# Shaping a minibinder for beta-phosphoglucomutase

The surface this binder covers lies on a beta-phosphoglucomutase from Streptomycetaceae. It combines a stretch near the target's N-terminus with a strand near its C-terminus and the neighbouring helices and loops. The 69-residue binder lays one of its own strands along the target's strand and rests a helix beside it.

Target sequence: MNDRSDAMPVPVLRNLRAVVFDTDGVITDSARVHAAAWKTAFDSYLAEHPPPAPEQRRPFDVRDDYLRHVDGRSRLDGAAAFLASRGLHPPPETVRAVAEAKEELFSARLREQGMDAYPGTVRLVHALRRAGIRCAAASASRHARELLDRAAVLGLFDVLVDGVEAARLGLPGKPRPDLFLDAARRLGVPAGRAAVVEDAVAGVEAGRNGGFALVVGVAREPGPEAGQRLLRHGADIVVRDLAELLA

Starting binder: VDLIRDEDDDYWRLVFEDDDDDDEHSIYLRPRHRNDEYFLEFVREIFDSGGEDADVLDDFVEYVEGRRR

This is the structural model for those sequences.
Amino acid sequence: MNDRSDAMPVPVLRNLRAVVFDTDGVITDSARVHAAAWKTAFDSYLAEHPPPAPEQRRPFDVRDDYLRHVDGRSRLDGAAAFLASRGLHPPPETVRAVAEAKEELFSARLREQGMDAYPGTVRLVHALRRAGIRCAAASASRHARELLDRAAVLGLFDVLVDGVEAARLGLPGKPRPDLFLDAARRLGVPAGRAAVVEDAVAGVEAGRNGGFALVVGVAREPGPEAGQRLLRHGADIVVRDLAELLA
Amino acid sequence: VDLIRDEDDDYWRLVFEDDDDDDEHSIYLRPRHRNDEYFLEFVREIFDSGGEDADVLDDFVEYVEGRRR
Repeated sequence: MNDRSDAMPVPVLRNLRAVVFDTDGVITDSARVHAAAWKTAFDSYLAEHPPPAPEQRRPFDVRDDYLRHVDGRSRLDGAAAFLASRGLHPPPETVRAVAEAKEELFSARLREQGMDAYPGTVRLVHALRRAGIRCAAASASRHARELLDRAAVLGLFDVLVDGVEAARLGLPGKPRPDLFLDAARRLGVPAGRAAVVEDAVAGVEAGRNGGFALVVGVAREPGPEAGQRLLRHGADIVVRDLAELLA
Repeated sequence: VDLIRDEDDDYWRLVFEDDDDDDEHSIYLRPRHRNDEYFLEFVREIFDSGGEDADVLDDFVEYVEGRRR
């Protein structure tokens, strides 16, 4: 009987006291929107500043380039990393301008289209809460509260640590674990009794580096490569949809 | 449900196949010691509901136990 209203978390989660969820690509379907905004900004930059080698001039790839260089990082770090991968090392002001162009595109799409939560994530969070397991959202994004609110899921989380709070506290970015550790601390739960849920390499590394009891990877694309990558970088279990962690 | 070991990359796949053969669905496992018992319980719950081959479960148990310190 797979009645979702009666479903329990699977054993790897059932004995934990807390779960800390990344937001983009885990709670909200926002990673795809971020990737599309980056593609527009980067493709415009490459057209105006073509690298010398022809293979470096190829368009931004919303899967490969996003996953390798941008996903899970701050916007400035992600912009610099991608441009460096194409042999470009512009001054910091130019990196900021590319990142600002991306932010304008992302904000416009958010205003026009809204934001949805992944149904499997919502079902898992409800099951965790029924089991007395506390849930936090953690995000490097300054927009995380707005995204969760627009997706109508903000109230499901006992704690949110977003990019505004991370900046105020001077927390270093992934793959450092500080963001996730701060979220667990606010829940009153040690990392050794909590899980991290992430879809990005830097994020699973942060979970591993923080000594979390369990690191859950989410690989939305079919095929083994994305899941294998997350395992290599610190995930203990990888699913395509978080509803797969319900029994 | 099948449980397949990838010896090259040192992980396991739980492979679920439904009536729609176009989209094979997998959960990837690489236990890292600290919750080995819960991975064993998880895999047992899956195989208990499916009536699967006990040899595959034994292989997983040996894998998990062989990684103890």

All structures and outcomes here are a model's predictions, plausible but unverified by experiment. Each mutant changes only binder residues and is compared with the parent sequence, meaning the best design so far.

## 1. H33S and S49A

Does the H33S/S49A mutant show enhanced predicted affinity over the parent sequence?

Result: No, predicted affinity is greatly diminished, and the parent stays. Neither the binder's loop residue H33 nor its helix residue S49 has a steady target contact, yet the mutant cannot be placed reliably on the target. The contacts do not explain this; an effect on the binder's own shape is possible.

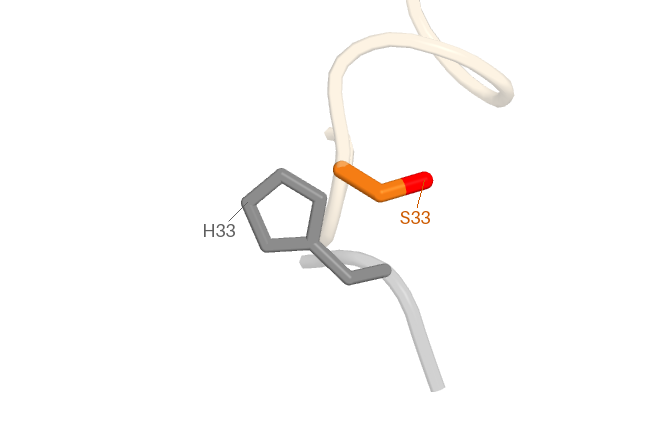
H33S is shown with the mutant laid onto the parent's pose, old side chain gray and new orange, with no target residue (blue in these close-ups) near enough to draw. Here and below, any dashes link polar atoms that lie close in one sampled model; the text follows the consensus of the predictions, so the two can differ.

## 2. D20E and F42H

What do D20E and F42H do to predicted binding?

Result: They weaken it in the model, so neither is kept. Loop position 20 has no lasting contact either way. In the binder's helix, F42 rests against target V10, P11 and V12. Histidine keeps these neighbours and adds a hydrogen bond to the backbone of V12, while binder E41 loses touch with target P11. A polar ring may suit this greasy patch less well, even with the added bond.

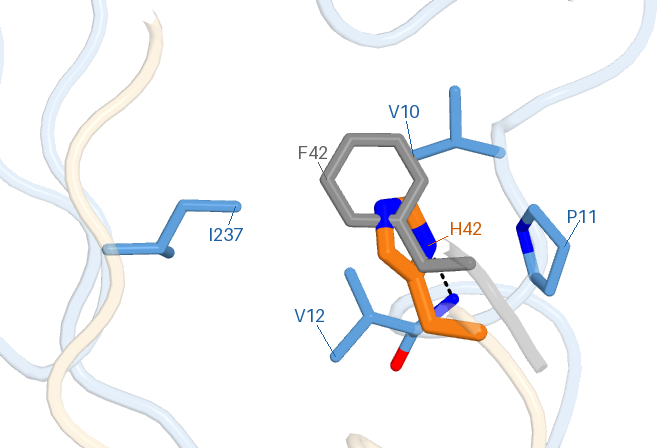
F42H is shown with target V10, P11, V12 and I237.

## 3. D9E and H33S

Can you tell me how predicted binding shifts, if at all, with D9E and H33S?

Result: It shifts sharply downward in the model, and the parent stays. Binder D9, in a loop, only grazes target Q228, and the mutant has no dependable pose from which to read new contacts. H33S is shared with mutant 1, which makes it the likelier cause, although it is not tested alone.

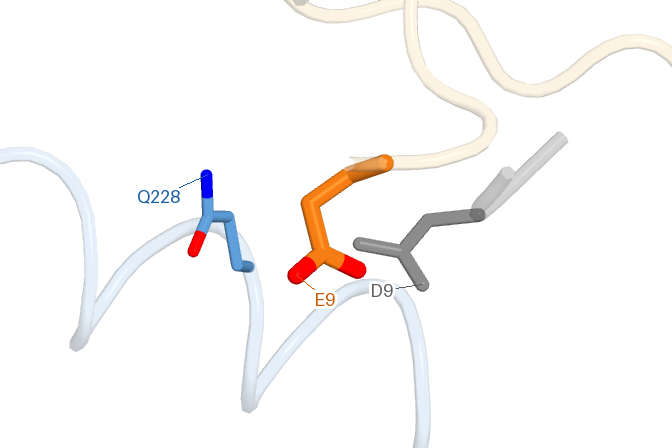
D9E is shown with target Q228.

## 4. D9E and G50R

Claim: the D9E/G50R mutant and the parent sequence are predicted to bind about equally. True or false?

Result: False; the mutant is predicted to bind better and becomes the parent sequence. Glutamate reaches one carbon farther than aspartate, and binder E9 now forms a salt bridge with target R232. Helix position 50 makes no steady contact as glycine or arginine. Meanwhile, binder R34 loses its salt bridge to target D236, and binder F42 leaves target V12. The new charge pair plausibly explains the gain, but arginine could also help by steadying the helix.

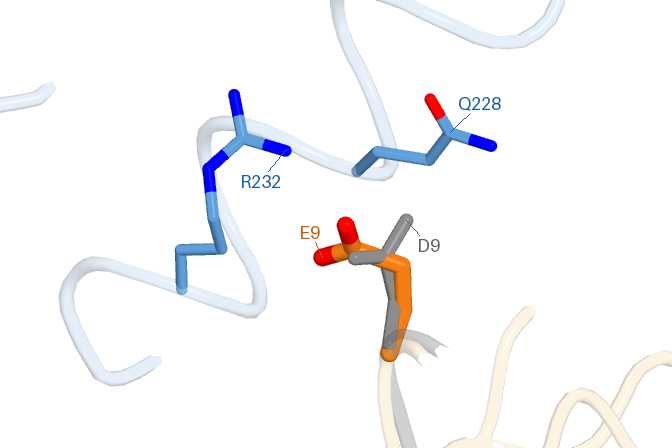
D9E is shown with target Q228 and R232.

## 5. R30E and N35Y

Are R30E and N35Y likely to make the binder stickier toward the target?

Result: No, it is predicted to be far less sticky, and both are dropped. Binder loop position 30 keeps its backbone hydrogen bond with target D236, but now puts an acid near that acid. At helix position 35, tyrosine leans on target A213 in place of asparagine's hydrogen bond to its backbone. The binder also loses E9's bridge to target R232, H25's contact with target E244 and F39's with target I237. Charge repulsion or the missing hydrogen bond could each unsettle the fit.

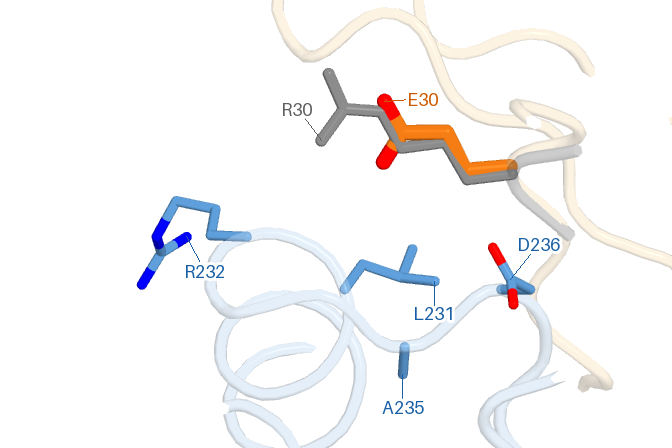
R30E is shown with target L231, R232, A235 and D236.

## 6. E9R and F39N

Might the E9R/F39N mutant be expected to bind more poorly?

Result: Yes, much poorer binding is expected, so the parent stands. The model finds no convincing placement for this mutant. E9R puts a positive charge where the binder paired with target R232. F39N removes a helix ring that nestles among target V12, L214, D236 and I237, a mostly hydrophobic pocket. Either loss could be costly.

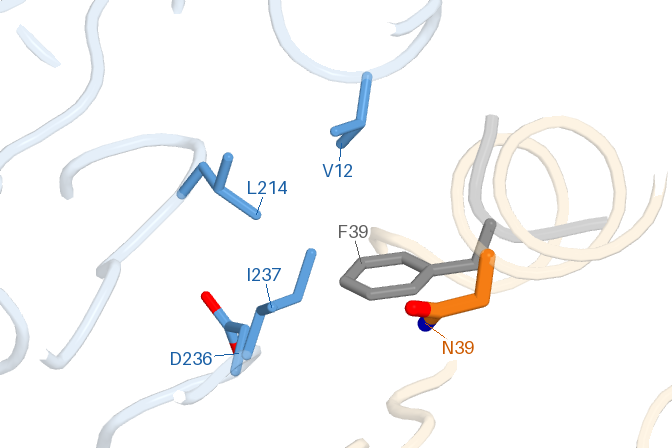
F39N is shown with target V12, L214, D236 and I237.

## 7. R30S and R32D

Is affinity predicted to be enhanced in the R30S/R32D mutant?

Result: No, predicted affinity is diminished, and neither change is kept. Binder S30 retains the backbone bond with target D236. In the same loop, binder R32 forms a salt bridge with target D236 and hydrogen-bonds to the backbone of target L231 and A235, despite lying near the positive target R208. Aspartate reverses this arrangement, pairing with R208 but sitting close to the like charge of D236, and the bonds to L231 and A235 vanish. Binder R34 regains its bridge to D236, while binder H25, N35 and F39 lose contacts. Arginine's wider network seems worth more than the new charge pair.

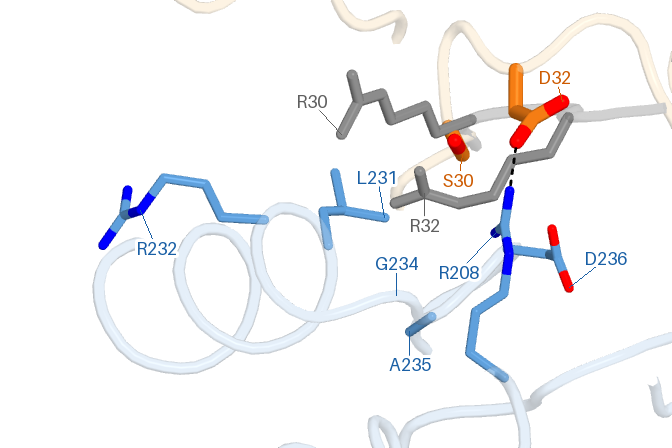
R32D and R30S are shown with target R208, L231, R232, G234, A235 and D236.

## 8. E9Y and F39N

What effect do E9Y and F39N have on modelled binding?

Result: They greatly weaken modelled binding, leaving the parent in place. Binder Y9 offers no replacement for the salt bridge with target R232, and the small, polar N39 makes no lasting contact with the pocket phenylalanine fills. Binder H25 and N35 also lose their hold on target E244 and A213, respectively. With mutant 6, this suggests F39 is an anchor, though both mutants also give up E9.

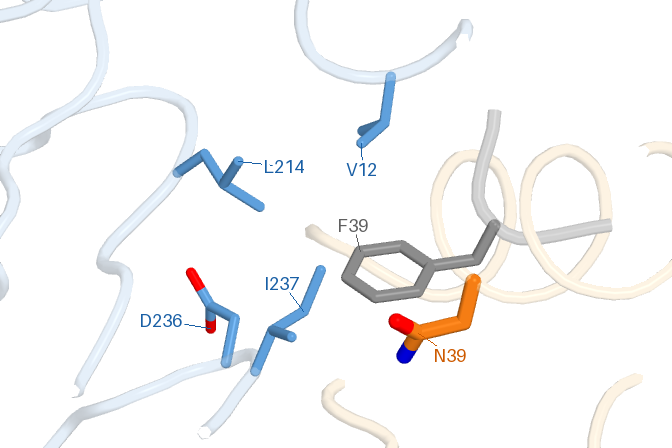
F39N is shown beside target V12, L214, D236 and I237.

## 9. H25R and Y28V

How does predicted binding shift, if at all, with H25R and Y28V?

Result: It shifts far downward in the model, and both are discarded. Both positions lie on the binder strand that pairs with the target. R25 gives up histidine's contact with target R240 but hydrogen-bonds to the backbone of target E244 and L246. V28 keeps the backbone pairing with target V238, yet of the target residues tyrosine covers, P224, L231 and V238, it reaches only L231. Binder Y11 also lets go of target Q228, and binder E41 of target R14. New polar contacts from binder R30, R34 and N35 apparently cannot make up for these losses.

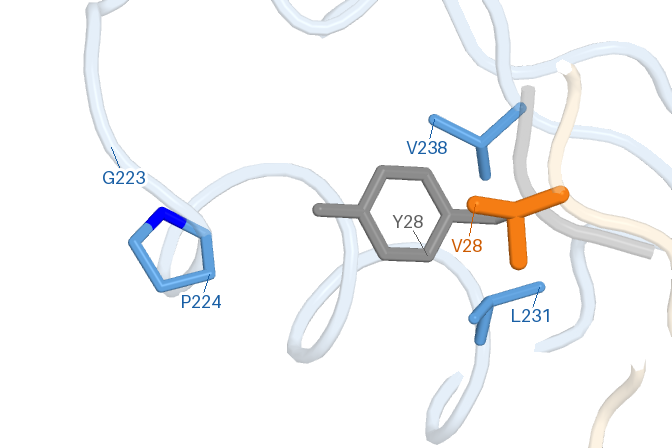
Y28V is shown with target G223, P224, L231 and V238.

## 10. Y11V and Y28L

Claim: the Y11V/Y28L mutant should bind about as well as the parent sequence. True or false?

Result: False; it is predicted to bind worse and is not kept. At binder strand position 11, valine still touches target L231 but loses tyrosine's hydrogen bond and packing with target Q228. Binder L28 covers target G227, L231 and V238 but misses P224, and binder E9's salt bridge disappears. Binder R34 and F42 regain contacts with target D236 and V12, respectively. Large aromatic side chains seem to span this target helix better than shorter aliphatic ones.

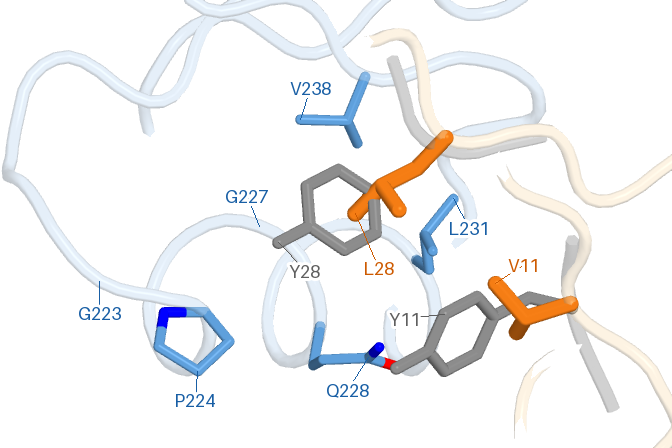
Y28L and Y11V are shown with target G223, P224, G227, Q228, L231 and V238.

## 11. E41D and E45P

Is the binder likely to be stickier with E41D and E45P?

Result: No, it is likely less sticky, so the parent continues. In the parent, both glutamates of the binder's helix touch target P11 and form salt bridges with target R14. The shorter D41 keeps only the P11 contact, and P45 keeps neither. Losing the charge pairing probably hurts, and proline may also distort the helix.

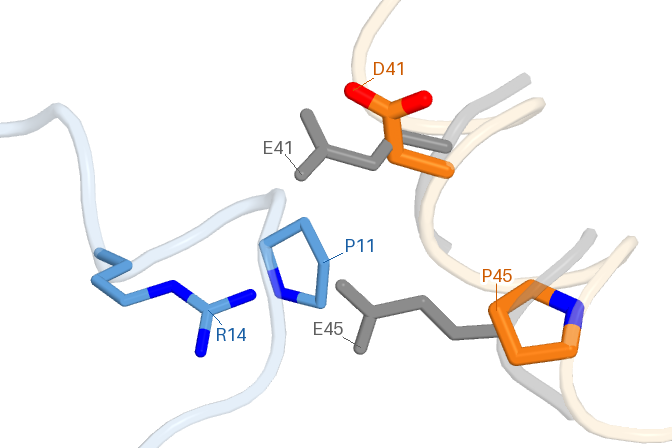
E41D and E45P are shown with target P11 and R14.

## 12. I27N and R34H

Might poorer binding be expected from I27N and R34H?

Result: No; predicted binding is similar, and the parent is retained. Binder strand residue I27 lies against target I237, V239 and E244. Asparagine keeps V239, loses I237 and hydrogen-bonds to E244. In the loop, binder H34 swaps arginine's hydrogen bond to the target G211 backbone for one to target A213, which it also touches. Binder Y11, H25 and Y28 lose some contacts while Y28 and R30 gain others, so the exchanges may roughly cancel.

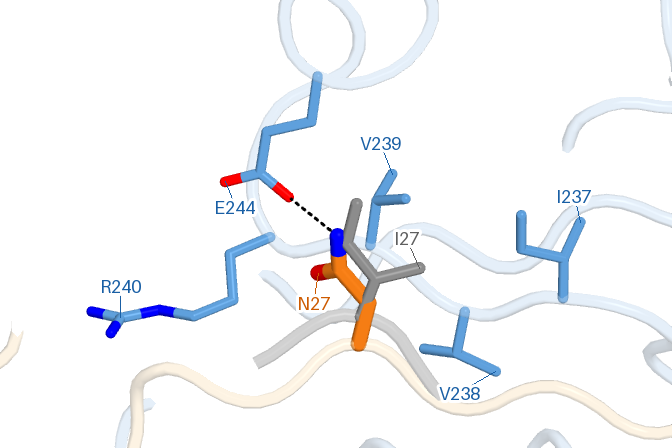
I27N is shown with target I237, V238, V239, R240 and E244.

## 13. L29V and R32L

Does the L29V/R32L mutant have enhanced affinity in the model?

Result: No, modelled affinity is much diminished, and the mutant is set aside. Binder strand position 29 touches target I237 as either leucine or valine. Binder L32 still meets target D236 but can supply neither arginine's salt bridge nor its hydrogen bonds to the target backbone, although binder R30 picks up a bond to target L231. As in mutant 7, losing R32 looks costly, but L29V may contribute.

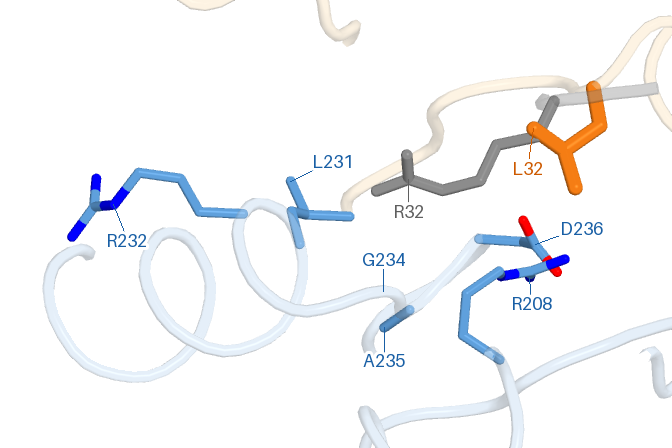
R32L is shown with target R208, L231, R232, G234, A235 and D236.

## 14. I27T and F42L

What do I27T and F42L do to computed binding?

Result: They weaken computed binding, and the parent is unchanged. Binder T27 keeps target I237 and hydrogen-bonds to target E244, but loses V239. Binder L42 touches target V10, P11 and V12, without phenylalanine's reach to I237. Since mutant 12 tolerates a polar residue at 27, the lost ring may matter more, though the two changes are not separated.

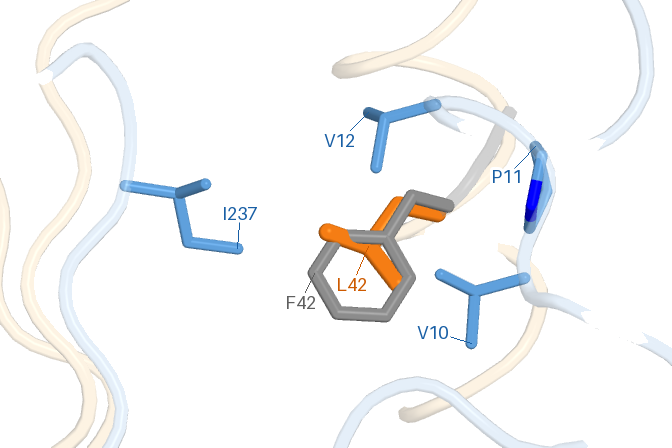
F42L is shown with target V10, P11, V12 and I237.

## 15. H25V and R34P

Could you tell me which way predicted binding shifts, if either, with H25V and R34P?

Result: It shifts upward in the model, and this mutant becomes the parent sequence. Binder V25 keeps histidine's contact with target E244 but not R240. Binder P34 drops the hydrogen bond to target G211 and has no steady partner. Binder R30 gains a bond to the target L231 backbone, while binder R32 loses its contacts with target L231, G234 and A235 and settles against R208. These contacts do not explain the gain. Valine favors strands and proline stiffens loops, so either may help hold the binder in shape.

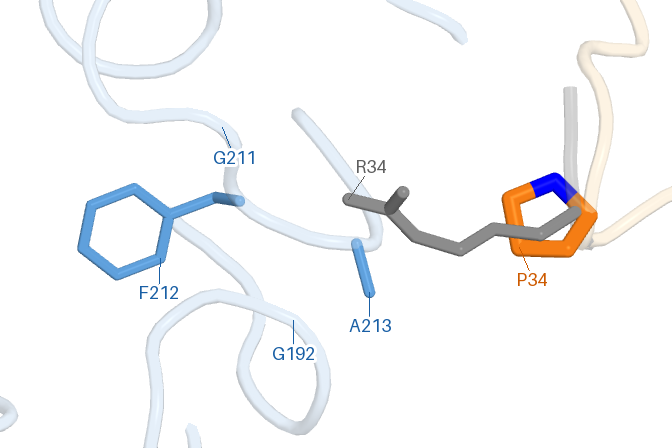
R34P is shown with target G192, G211, F212 and A213.

## 16. F42V and E45K

Claim: F42V and E45K leave predicted binding about the same. True or false?

Result: False; predicted binding is far worse, and the parent stays. The mutant has no trustworthy pose. Valine removes the binder ring that covers target V10, P11 and I237, while lysine puts a positive charge where glutamate pairs with target R14. Both are plausible causes, consistent with the earlier changes at these positions.

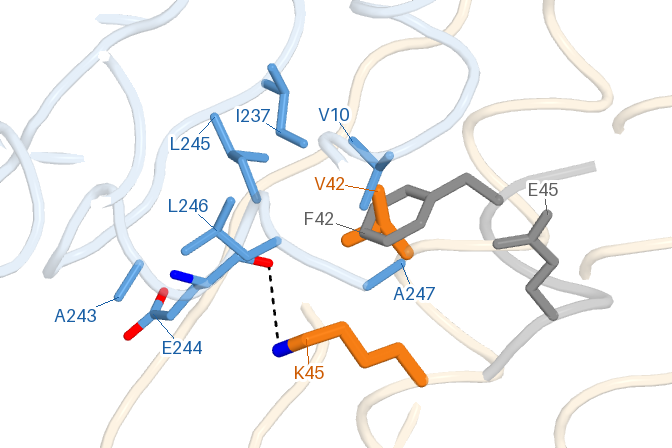
F42V and E45K are shown with target V10, I237 and A243 through A247.

## What this target wants from a binder

The best design carries D9E, H25V, R34P and G50R. It is predicted to bind better than the starting binder, with a confidently modelled interface.

Final binder: VDLIRDEDEDYWRLVFEDDDDDDEVSIYLRPRHPNDEYFLEFVREIFDSRGEDADVLDDFVEYVEGRRR

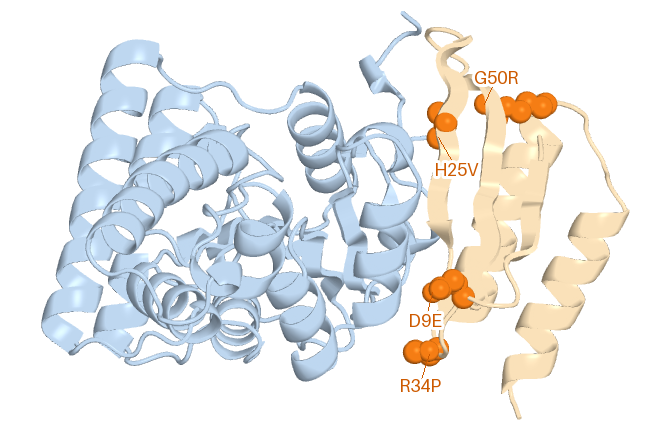
The whole final complex is shown with the target pale blue, the binder pale orange and the side chains that differ from the start as orange spheres.

Because the changes come in pairs, each position's role is an inference. The predictions favor backbone pairing of binder positions 28 and 30 with target V238 and D236, surrounded by large aromatic side chains. Binder Y11 and Y28 cover the target helix around L231, F39 fills the pocket by target V12, L214 and I237, and F42 covers target V10 and P11.

Around this core, the predictions favor long, complementary charged side chains: binder E9 for target R232, E41 and E45 for target R14, and R32 for target D236. They also favor keeping binder R30 and N35, which hydrogen-bond to the target backbone. Binder position 27 can accept asparagine, at least alongside R34H, and valine at 25 with proline at 34 does well despite making fewer direct contacts.

The changes to avoid, on these predictions, are shrinking the aromatics or making F39 or F42 polar, removing or reversing the paired charges, and putting proline at helix position 45. H33S is also best avoided, even though that binder position has no steady contact with the target.